User: The target is a domain of human DDX59, a probable ATP-dependent RNA helicase. Where does this antibody Fv sit on it?

Target: NVRQIILWVEDPAKKKKLFEILNDKKLFKPPVLVFVDCKLGADLLSEAVQKITGLKSISIHSEKSQIERKNILKGLLEGDYEVVVSTGVLGRGLDLISVRLVVNFDMPSSMDEYVHQIGRVGRLGQNGTAITFINNNSKRLFWDIAKRVKPTGSILPPQLLNSP

Starting Fv: VH: QVQLQESGPGLVKPSQTLSLTCTVSGYTFTDYWIHWVRQAPGQGLEWMGIINPSGGRTSYAQKFKDRLTISKDTSKNQVVLTMTNMDPVDTATYYCARLDFDFSGEYFDYWGHGTLVTVSS VL: DIVMTQTPLSLPVTPGEPASISCRASQSVSRYLAWYQQKPGQAPRLLIYDASNRATGIPPRFSGSGYGTDFTLTINNIESEDAAYYFCQQRSDYPLTFGEGTKVEIK

Folding the sequences together gives this model.
């Protein structure tokens, strides 16, 4: 019940692609979870989302206190945030959030983490979409991604399929 | 022209509180994060902390968290570093620097000229 | 804290020849590695951000490469003005740690 879309996006183009997704009325269904691979990147990207798109955005990562994370979760549940940018380490309360869109801005370092991240979508019978940005930095996972996504009928990027 | 300039005392006695000011010009103060980096004489660079001047949110290196405060004064386009309980090992040149975030394909990382702070009796 | 280890710490060079400086992180920093140049009495100058992208105004003789834990700054066709200290910095995780620096000097 999760549509998995894999997009080939080089690192310098990732921000533009994210903003395109967030402005796409067919894809954007708040709240949106965006996963990144660095804490500073989460903080900067969430601010950029707010400045560029006007969407209410905030970051979550382990450098934020337990109280701060709790307040962010409360705000997410109450609709005060439309986009949450997180590193791969999520608080337990965030596991209860039902979202329609996950964007893996950065491909996680393992397939276990990938599965965990897309598992934030489509809970309790809801359908949802997970979009993942991939490039050669994640080459070691191409086979595993193809094996998981190809049976779903989603079209994979040719750069991934043609990789030796 | 983007400019950052540190100002403050050049000499501080042990146990006293240091206050340094970073004054910026040439851009909209709240658009970019400011971080502080110090460099002891003959040594490498040490990151101290960062502030988002838009909301005043900060993060500090663990080494400094108990005695470092970074704050802002938006009306003066200033970021202020305050560090308590100074020790001679804190003798260093202190820099403020603007952290850029690449949206347009141009990327600059502007630094102040630095100010030497000596901690000595 | 992520430890950044630079090698070599001192690098004598001859003008016109290439030089390389290595930076290794104690854990992955993905692409989030910057390189700085610092001349005596001056603030650092950003050369490379995100491992391989030259900052605005930096000559093309400077290039960076790497991903994850191992990174390289390459200076092709060394000029006398390139004598300086060079530092890597990770920008992945707080605190934003620097390498020890490499002194590049003309033979």
């Amino acid at each position: 019940n999760v549509r998995q879309i894999i997009l080939w996006v080089e690192d310098p183009a990732k921000k533009k692609k994210l903003f395109e997704i967030l402005n796409d009325k067919k894809l954007f269904k708040p709240p949106v979870l965006v996963f990144v691979d660095c804490k500073l990147g989460a903080d900067l990207l969430s601010e950029a989302v707010q400045k560029i798109t006007g969407l209410k955005s905030i970051s979550i990562h382990s450098e934020k206190s337990q109280i701060e994370r709790k307040n962010i979760l409360k705000g997410l549940l109450e609709g005060d945030y439309e986009v949450v940018v997180s590193t791969g380490v999520l608080g337990r309360g965030l596991d209860l959030i039902s979202v329609r869109l996950v964007v893996n801005f950065d491909m996680p370092s393992s397939m276990d983490e990938y599965v965990h991240q897309i598992g934030r979508v489509g809970r309790l019978g809801q359908n949802g979409t997970a979009i993942t940005f991939i490039n050669n930095n994640s080459k070691r996972l191409f086979w595993d991604i193809a094996k998981r996504v190809k049976p779903t009928g989603s079209i994979l990027p040719p750069q991934l399929l043609n990789s030796p | 022209q983007v400019q950052l300039q540190e100002s403050g005392p050049g000499l501080v006695k042990p146990s006293q509180t240091l206050s340094l000011t970073c004054t910026v010009s040439g851009y909209t103060f709240t658009d970019y994060w400011i971080h502080w980096v110090r460099q002891a004489p003959g040594q490498g660079l040490e990151w101290m902390g960062i502030i988002n001047p838009s909301g005043g949110r900060t993060s500090y290196a663990q080494k400094f968290k108990d005695r470092l405060t970074i704050s802002k004064d938006t009306s003066k386009n200033q970021v202020v570093l305050t560090m308590t309980n100074m020790d001679p090992v804190d003798t260093a040149t202190y820099y403020c620097a603007r952290l850029d975030f690449d949206f347009s394909g141009e990327y600059f990382d502007y630094w102040g000229h630095g100010t030497l702070v000596t901690v000595s009796s | 804290d992520i430890v950044m280890t630079q090698t070599p710490l001192s690098l004598p060079v001859t003008p016109g020849e290439p030089a390389s400086i290595s930076c290794r992180a104690s854990q992955s920093v993905s692409r989030y590695l910057a390189w700085y140049q610092q001349k005596p009495g001056q603030a650092p100058r950003l050369l490379i951000y995100d491992a391989s992208n030259r900052a605005t105004g930096i000559p093309p003789r400077f290039s960076g490469s790497g991903y994850g834990t191992d990174f390289t700054l390459t200076i092709n066709n060394i000029e006398s003005e390139d004598a300086a200290y060079y530092f890597c910095q990770q920008r992945s995780d707080y605190p934003l740690t620097f390498g020890e620096g490499t002194k590049v000097e003309i033979k």

Model: On a mostly helical surface mixing charged and hydrophobic side chains. All structures and shifts in binding described here are computed, not measured. Antibody residues are marked HC (heavy chain) or LC (light chain), unmarked residues are the target's, and numbering is sequential along each chain.

User: What happens with HC Arg57 to Tyr, HC Glu106 to Tyr and LC Ser28 to Asp?

Model: Computed binding hardly moves, so the starting design stays. HC Tyr106 reaches Leu44, but HC Arg57's salt bridge to Glu68 disappears and HC Phe101 leaves Leu44 and Ala48. Gains and losses may cancel. LC position 28 makes no lasting contact either way.

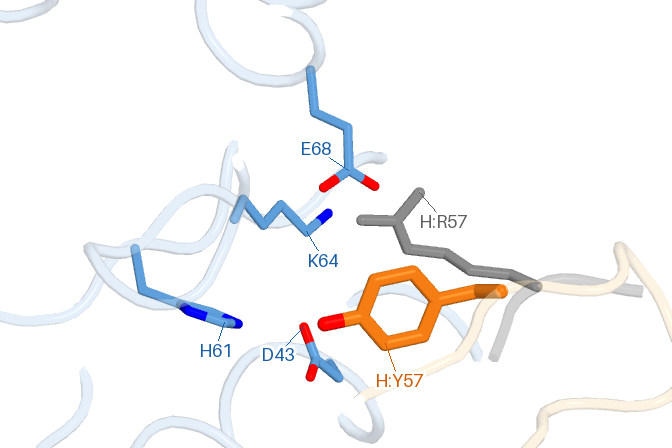
HC Arg57 to Tyr near Asp43, His61, Lys64 and Glu68, with the old side chain gray, the new orange and target residues blue. Only one of the repeated predictions is pictured each time, with dashes for its possible hydrogen bonds; only those that persist from model to model count as bonds in the text.

User: And LC Arg91 to Tyr alone?

Model: It is predicted to weaken binding and is dropped. Both CDR-L3 side chains only graze Cys38 and Leu40, so the cost may be indirect: HC Trp33 loses its hydrogen bond to Glu47, and HC Arg57 its bridge to Glu68.

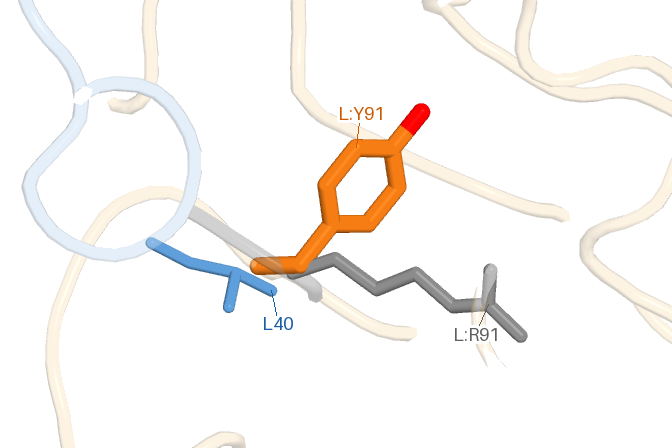
LC Arg91 to Tyr beside Leu40.

User: What about HC Thr30 to Asp, HC Asp102 to Asn and LC Ser92 to Ile?

Model: Computed binding goes up, making this the best design so far. LC Ile92 keeps the backbone hydrogen bond to Lys39 and adds nonpolar contact with Cys38. The backbone bond to Lys15 passes from HC position 102 to HC Phe101, while HC Asp30 brushes Lys51. No single change can take the credit.

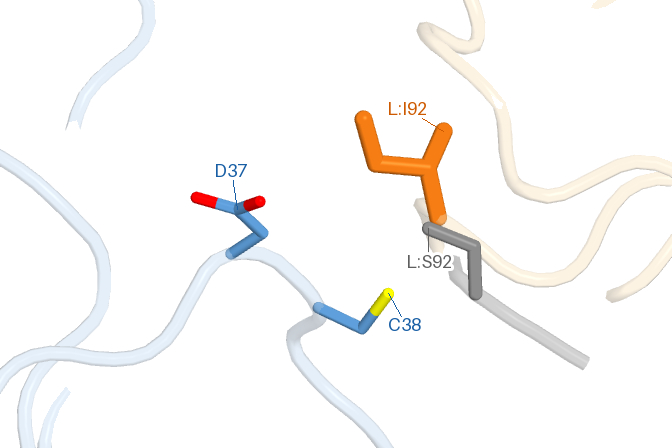
LC Ser92 to Ile beside Asp37 and Cys38.

User: From there, HC Trp33 to Phe, HC Asn52 to His, HC Glu106 to Arg and LC Arg91 to Tyr?

Model: Computed binding goes down, and none is kept. The antibody shifts, with HC Phe33 still against Asp43, Leu44 and Glu47, and HC His52 meeting Asp43. HC Arg106 gives up glutamate's contact with Leu44, and HC Phe101 loses Lys15. These losses may matter, but the causes are entangled.

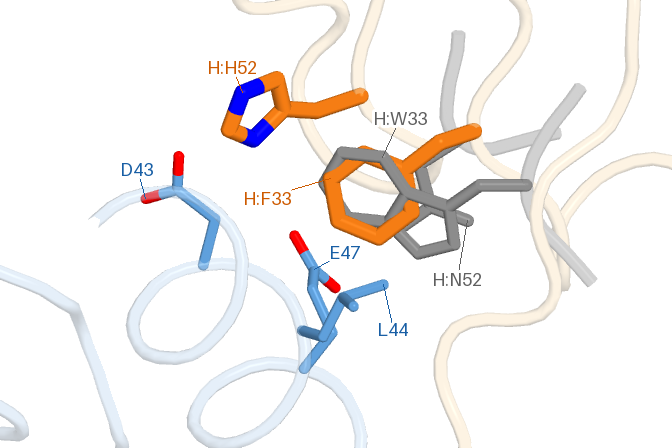
HC Trp33 to Phe and HC Asn52 to His near Asp43, Leu44 and Glu47.

User: How about HC Asp30 to Thr, HC Arg57 to Tyr, HC Asn102 to Asp, HC Phe103 to Trp and LC Ile92 to Ser?

Model: This candidate is predicted to strengthen binding slightly and becomes the best design so far. Three changes restore starting residues, leaving only HC Tyr57 and HC Trp103 new. In CDR-H3, HC Phe103 rests on Pro12, whereas the larger tryptophan spans Lys15, Lys16, Phe19 and Ile52, plausibly covering more nonpolar surface. HC Tyr57 sheds both a salt bridge to Glu47 and a possible repulsion from Lys64.

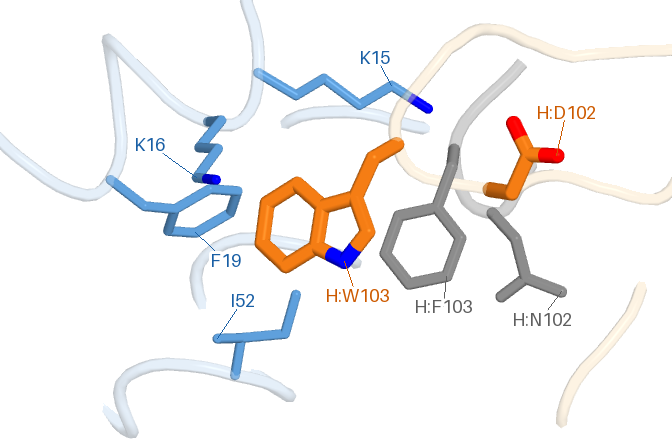
HC Phe103 to Trp and HC Asn102 to Asp near Lys15, Lys16, Phe19 and Ile52, with the old binder overlaid on the new pose.

User: What do HC Asp100 to Tyr and HC Trp103 to Phe do?

Model: Computed binding stays level, so neither is adopted. The smaller ring reaches the same residues as tryptophan, and HC position 100 has no stable partner on the target before or after.

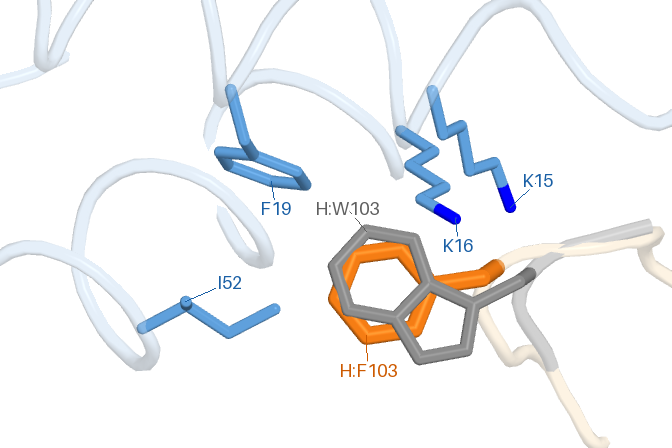
HC Trp103 to Phe among Lys15, Lys16, Phe19 and Ile52.

User: And HC Asp100 to His, HC Trp103 to Phe and LC Arg91 to Tyr?

Model: Predicted binding is again about the same, and nothing carries forward. HC Phe103 lets go of Lys16 and Ile52, but HC Phe101 gains Lys15, Leu45 and Ala48, perhaps compensating. HC His100 and LC Tyr91 offer little direct contact.

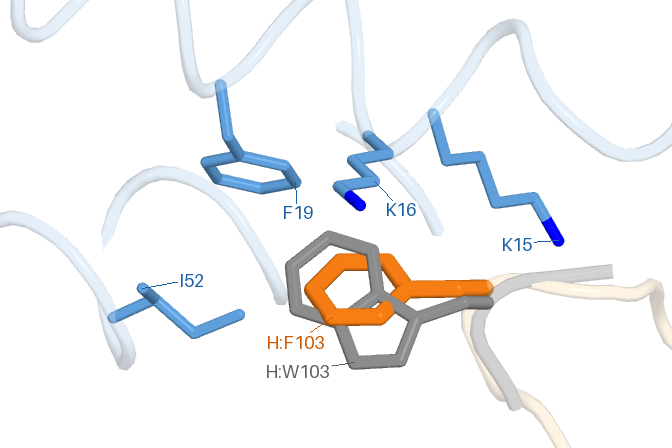
HC Trp103 to Phe, shown with Lys15, Lys16, Phe19 and Ile52.

User: What about HC Asp100 to His, HC Trp103 to Phe and HC Glu106 to Phe?

Model: Computed binding goes down slightly, so the candidate is set aside. In the best design so far, HC Glu106 in CDR-H3 forms a salt bridge with Lys15. Phenylalanine there lies against Cys38, Gly41 and Leu44 but cannot pair with that charge. HC Phe103 retains only Lys15, and LC Ser30 and LC Tyr32 lose their hydrogen bonds to Asp37.

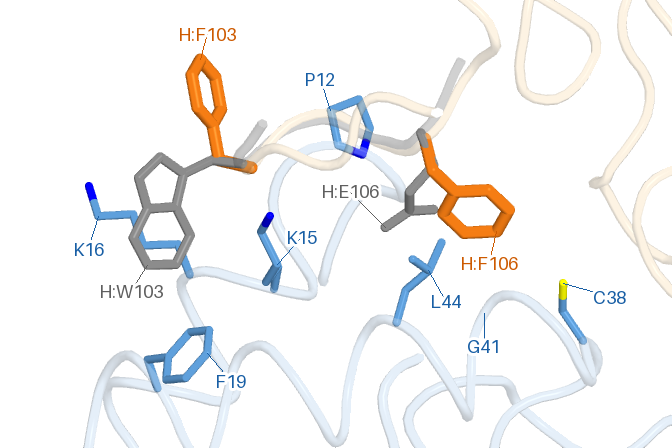
HC Trp103 to Phe and HC Glu106 to Phe near Lys15, Phe19, Cys38 and Leu44.

User: How do HC Tyr57 to His, HC Asp100 to His and HC Phe101 to Trp fare?

Model: Together they are predicted to strengthen binding, giving a new best design so far. Where HC Phe101 only skims Lys15, tryptophan settles against Lys15, Leu44, Ala48 and Ile52. The backbone of HC Gly105 also gains a hydrogen bond to Lys15. Neither histidine holds a target contact, so the broad ring covering hydrophobic helix surface is the likeliest explanation, though it is not tested alone.

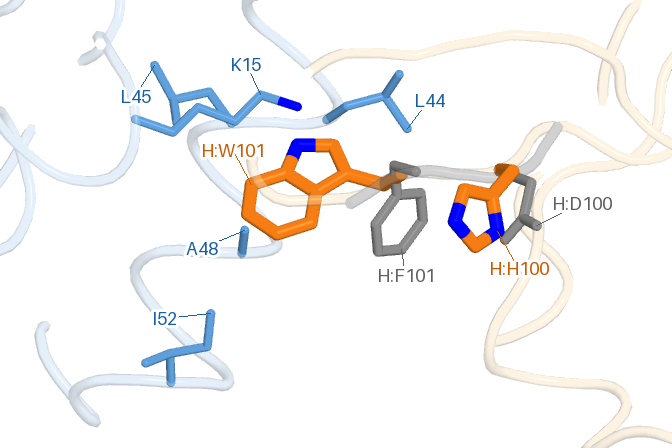
HC Phe101 to Trp and HC Asp100 to His, with Lys15, Leu44, Ala48 and Ile52.

User: On that design, HC Trp103 to Phe and HC Glu106 to Phe?

Model: Computed binding goes down, and both are discarded. HC Phe106 touches Cys38, Leu40, Gly41 and Leu44, but the Lys15 salt bridge and the LC hydrogen bonds to Asp37 vanish. HC Phe103 also loses Ile52. Added nonpolar contact apparently cannot repay these losses.

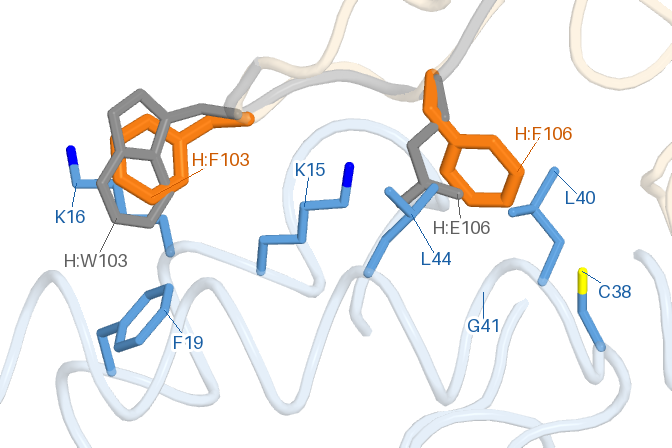
HC Trp103 to Phe and HC Glu106 to Phe near Lys15, Phe19, Leu40 and Leu44.

User: What does LC Asp93 to Tyr do?

Model: It leaves computed binding essentially unchanged and is not kept. Tyrosine still leans on Lys39. Losing the salt bridge to that lysine may be offset by removing a negative charge near Glu63.

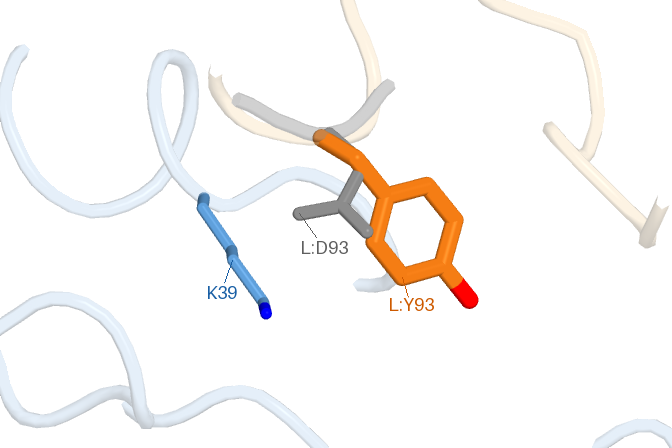
LC Asp93 to Tyr beside Lys39.

User: And HC Trp103 to Phe, HC Glu106 to Phe and LC Ser30 to Lys?

Model: This candidate is predicted to weaken binding greatly and is rejected. Lys15 loses both its salt bridge and its bond to HC Gly105. In CDR-L1, LC Lys30 touches Asp37 without serine's hydrogen bond. The two HC changes cost less by themselves, suggesting that lysine adds harm despite the nearby opposite charge.

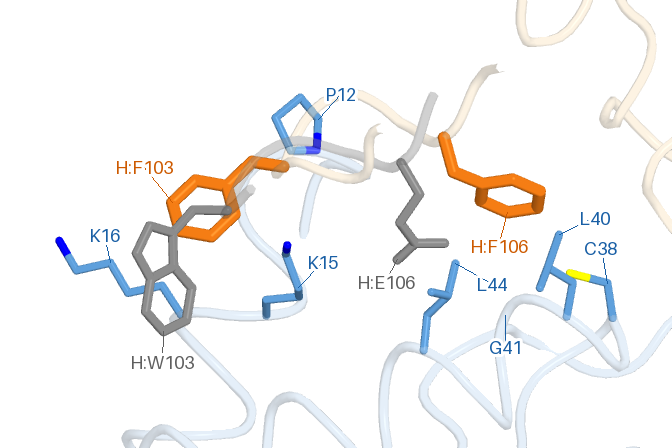
HC Trp103 to Phe and HC Glu106 to Phe near Pro12, Lys15, Cys38 and Leu44.

User: What about HC Trp103 to Phe alone?

Model: Computed binding holds steady, and tryptophan stays. Phenylalanine keeps Lys15 and Phe19 while releasing Lys16 and Ile52. That tolerance points to HC Glu106 to Phe as the costly change when the two are paired.

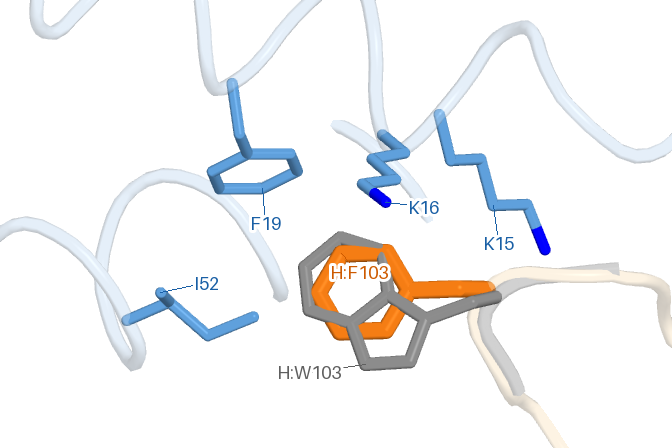
HC Trp103 to Phe near Lys15, Lys16, Phe19 and Ile52.

User: And HC His57 to Tyr, HC Trp103 to Phe and HC Glu106 to Tyr?

Model: They are predicted to weaken binding and are left out. HC Tyr57 makes only glancing contacts, and HC Trp101 slips off Leu44. HC Tyr106 touches Lys15, Gly41 and Leu44 but forms no salt bridge. The starting design has no such bridge to lose, which may explain why the earlier candidate with this tyrosine breaks even.

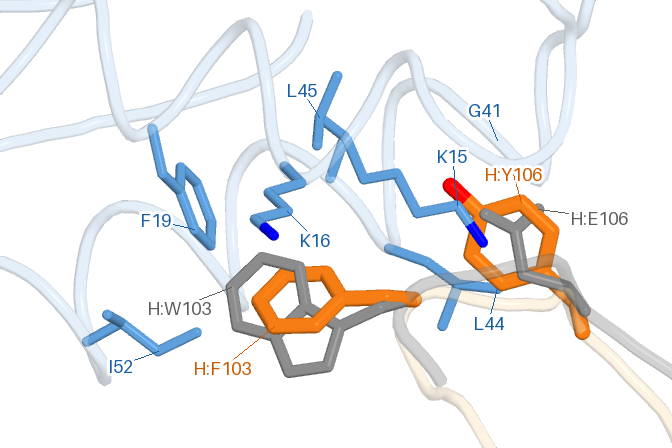
HC Trp103 to Phe and HC Glu106 to Tyr near Lys15, Phe19, Gly41 and Leu44.

User: Which design is best overall?

Model: The one carrying HC Arg57 to His, HC Asp100 to His, HC Phe101 to Trp and HC Phe103 to Trp. Its computed binding is far stronger than the starting design's, and its interface is modelled with confidence.

Sequence: VH: QVQLQESGPGLVKPSQTLSLTCTVSGYTFTDYWIHWVRQAPGQGLEWMGIINPSGGHTSYAQKFKDRLTISKDTSKNQVVLTMTNMDPVDTATYYCARLHWDWSGEYFDYWGHGTLVTVSS VL: DIVMTQTPLSLPVTPGEPASISCRASQSVSRYLAWYQQKPGQAPRLLIYDASNRATGIPPRFSGSGYGTDFTLTINNIESEDAAYYFCQQRSDYPLTFGEGTKVEIK

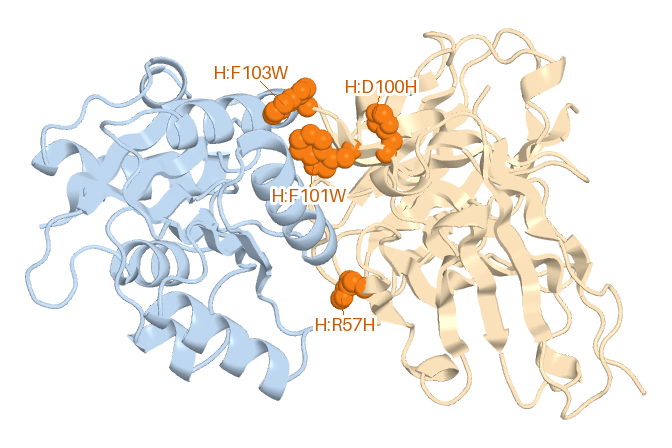
The whole complex, with the target pale blue, the antibody pale orange and side chains that differ from the start as orange spheres.

User: What does this target want from a binder?

Model: The predictions favor large aromatics in CDR-H3: tryptophan at HC 101 over Leu44, Ala48 and Ile52, and tryptophan or phenylalanine at HC 103 against Lys15 and Phe19. They also favor polar partners for Lys15, supplied by HC Glu106 and the loop's backbone. Around this core, HC Trp33 and HC Asn52 hydrogen-bond to Glu47, HC Leu99 covers Leu40 and Leu44, LC Ser30 and LC Tyr32 hydrogen-bond to Asp37, LC Arg31 pairs with Asp11 and Asp106, and CDR-L3 holds Lys39. They disfavor an aromatic at HC 106 once its salt bridge forms, and probably lysine at LC 30, while tyrosine at LC 91 shows no benefit.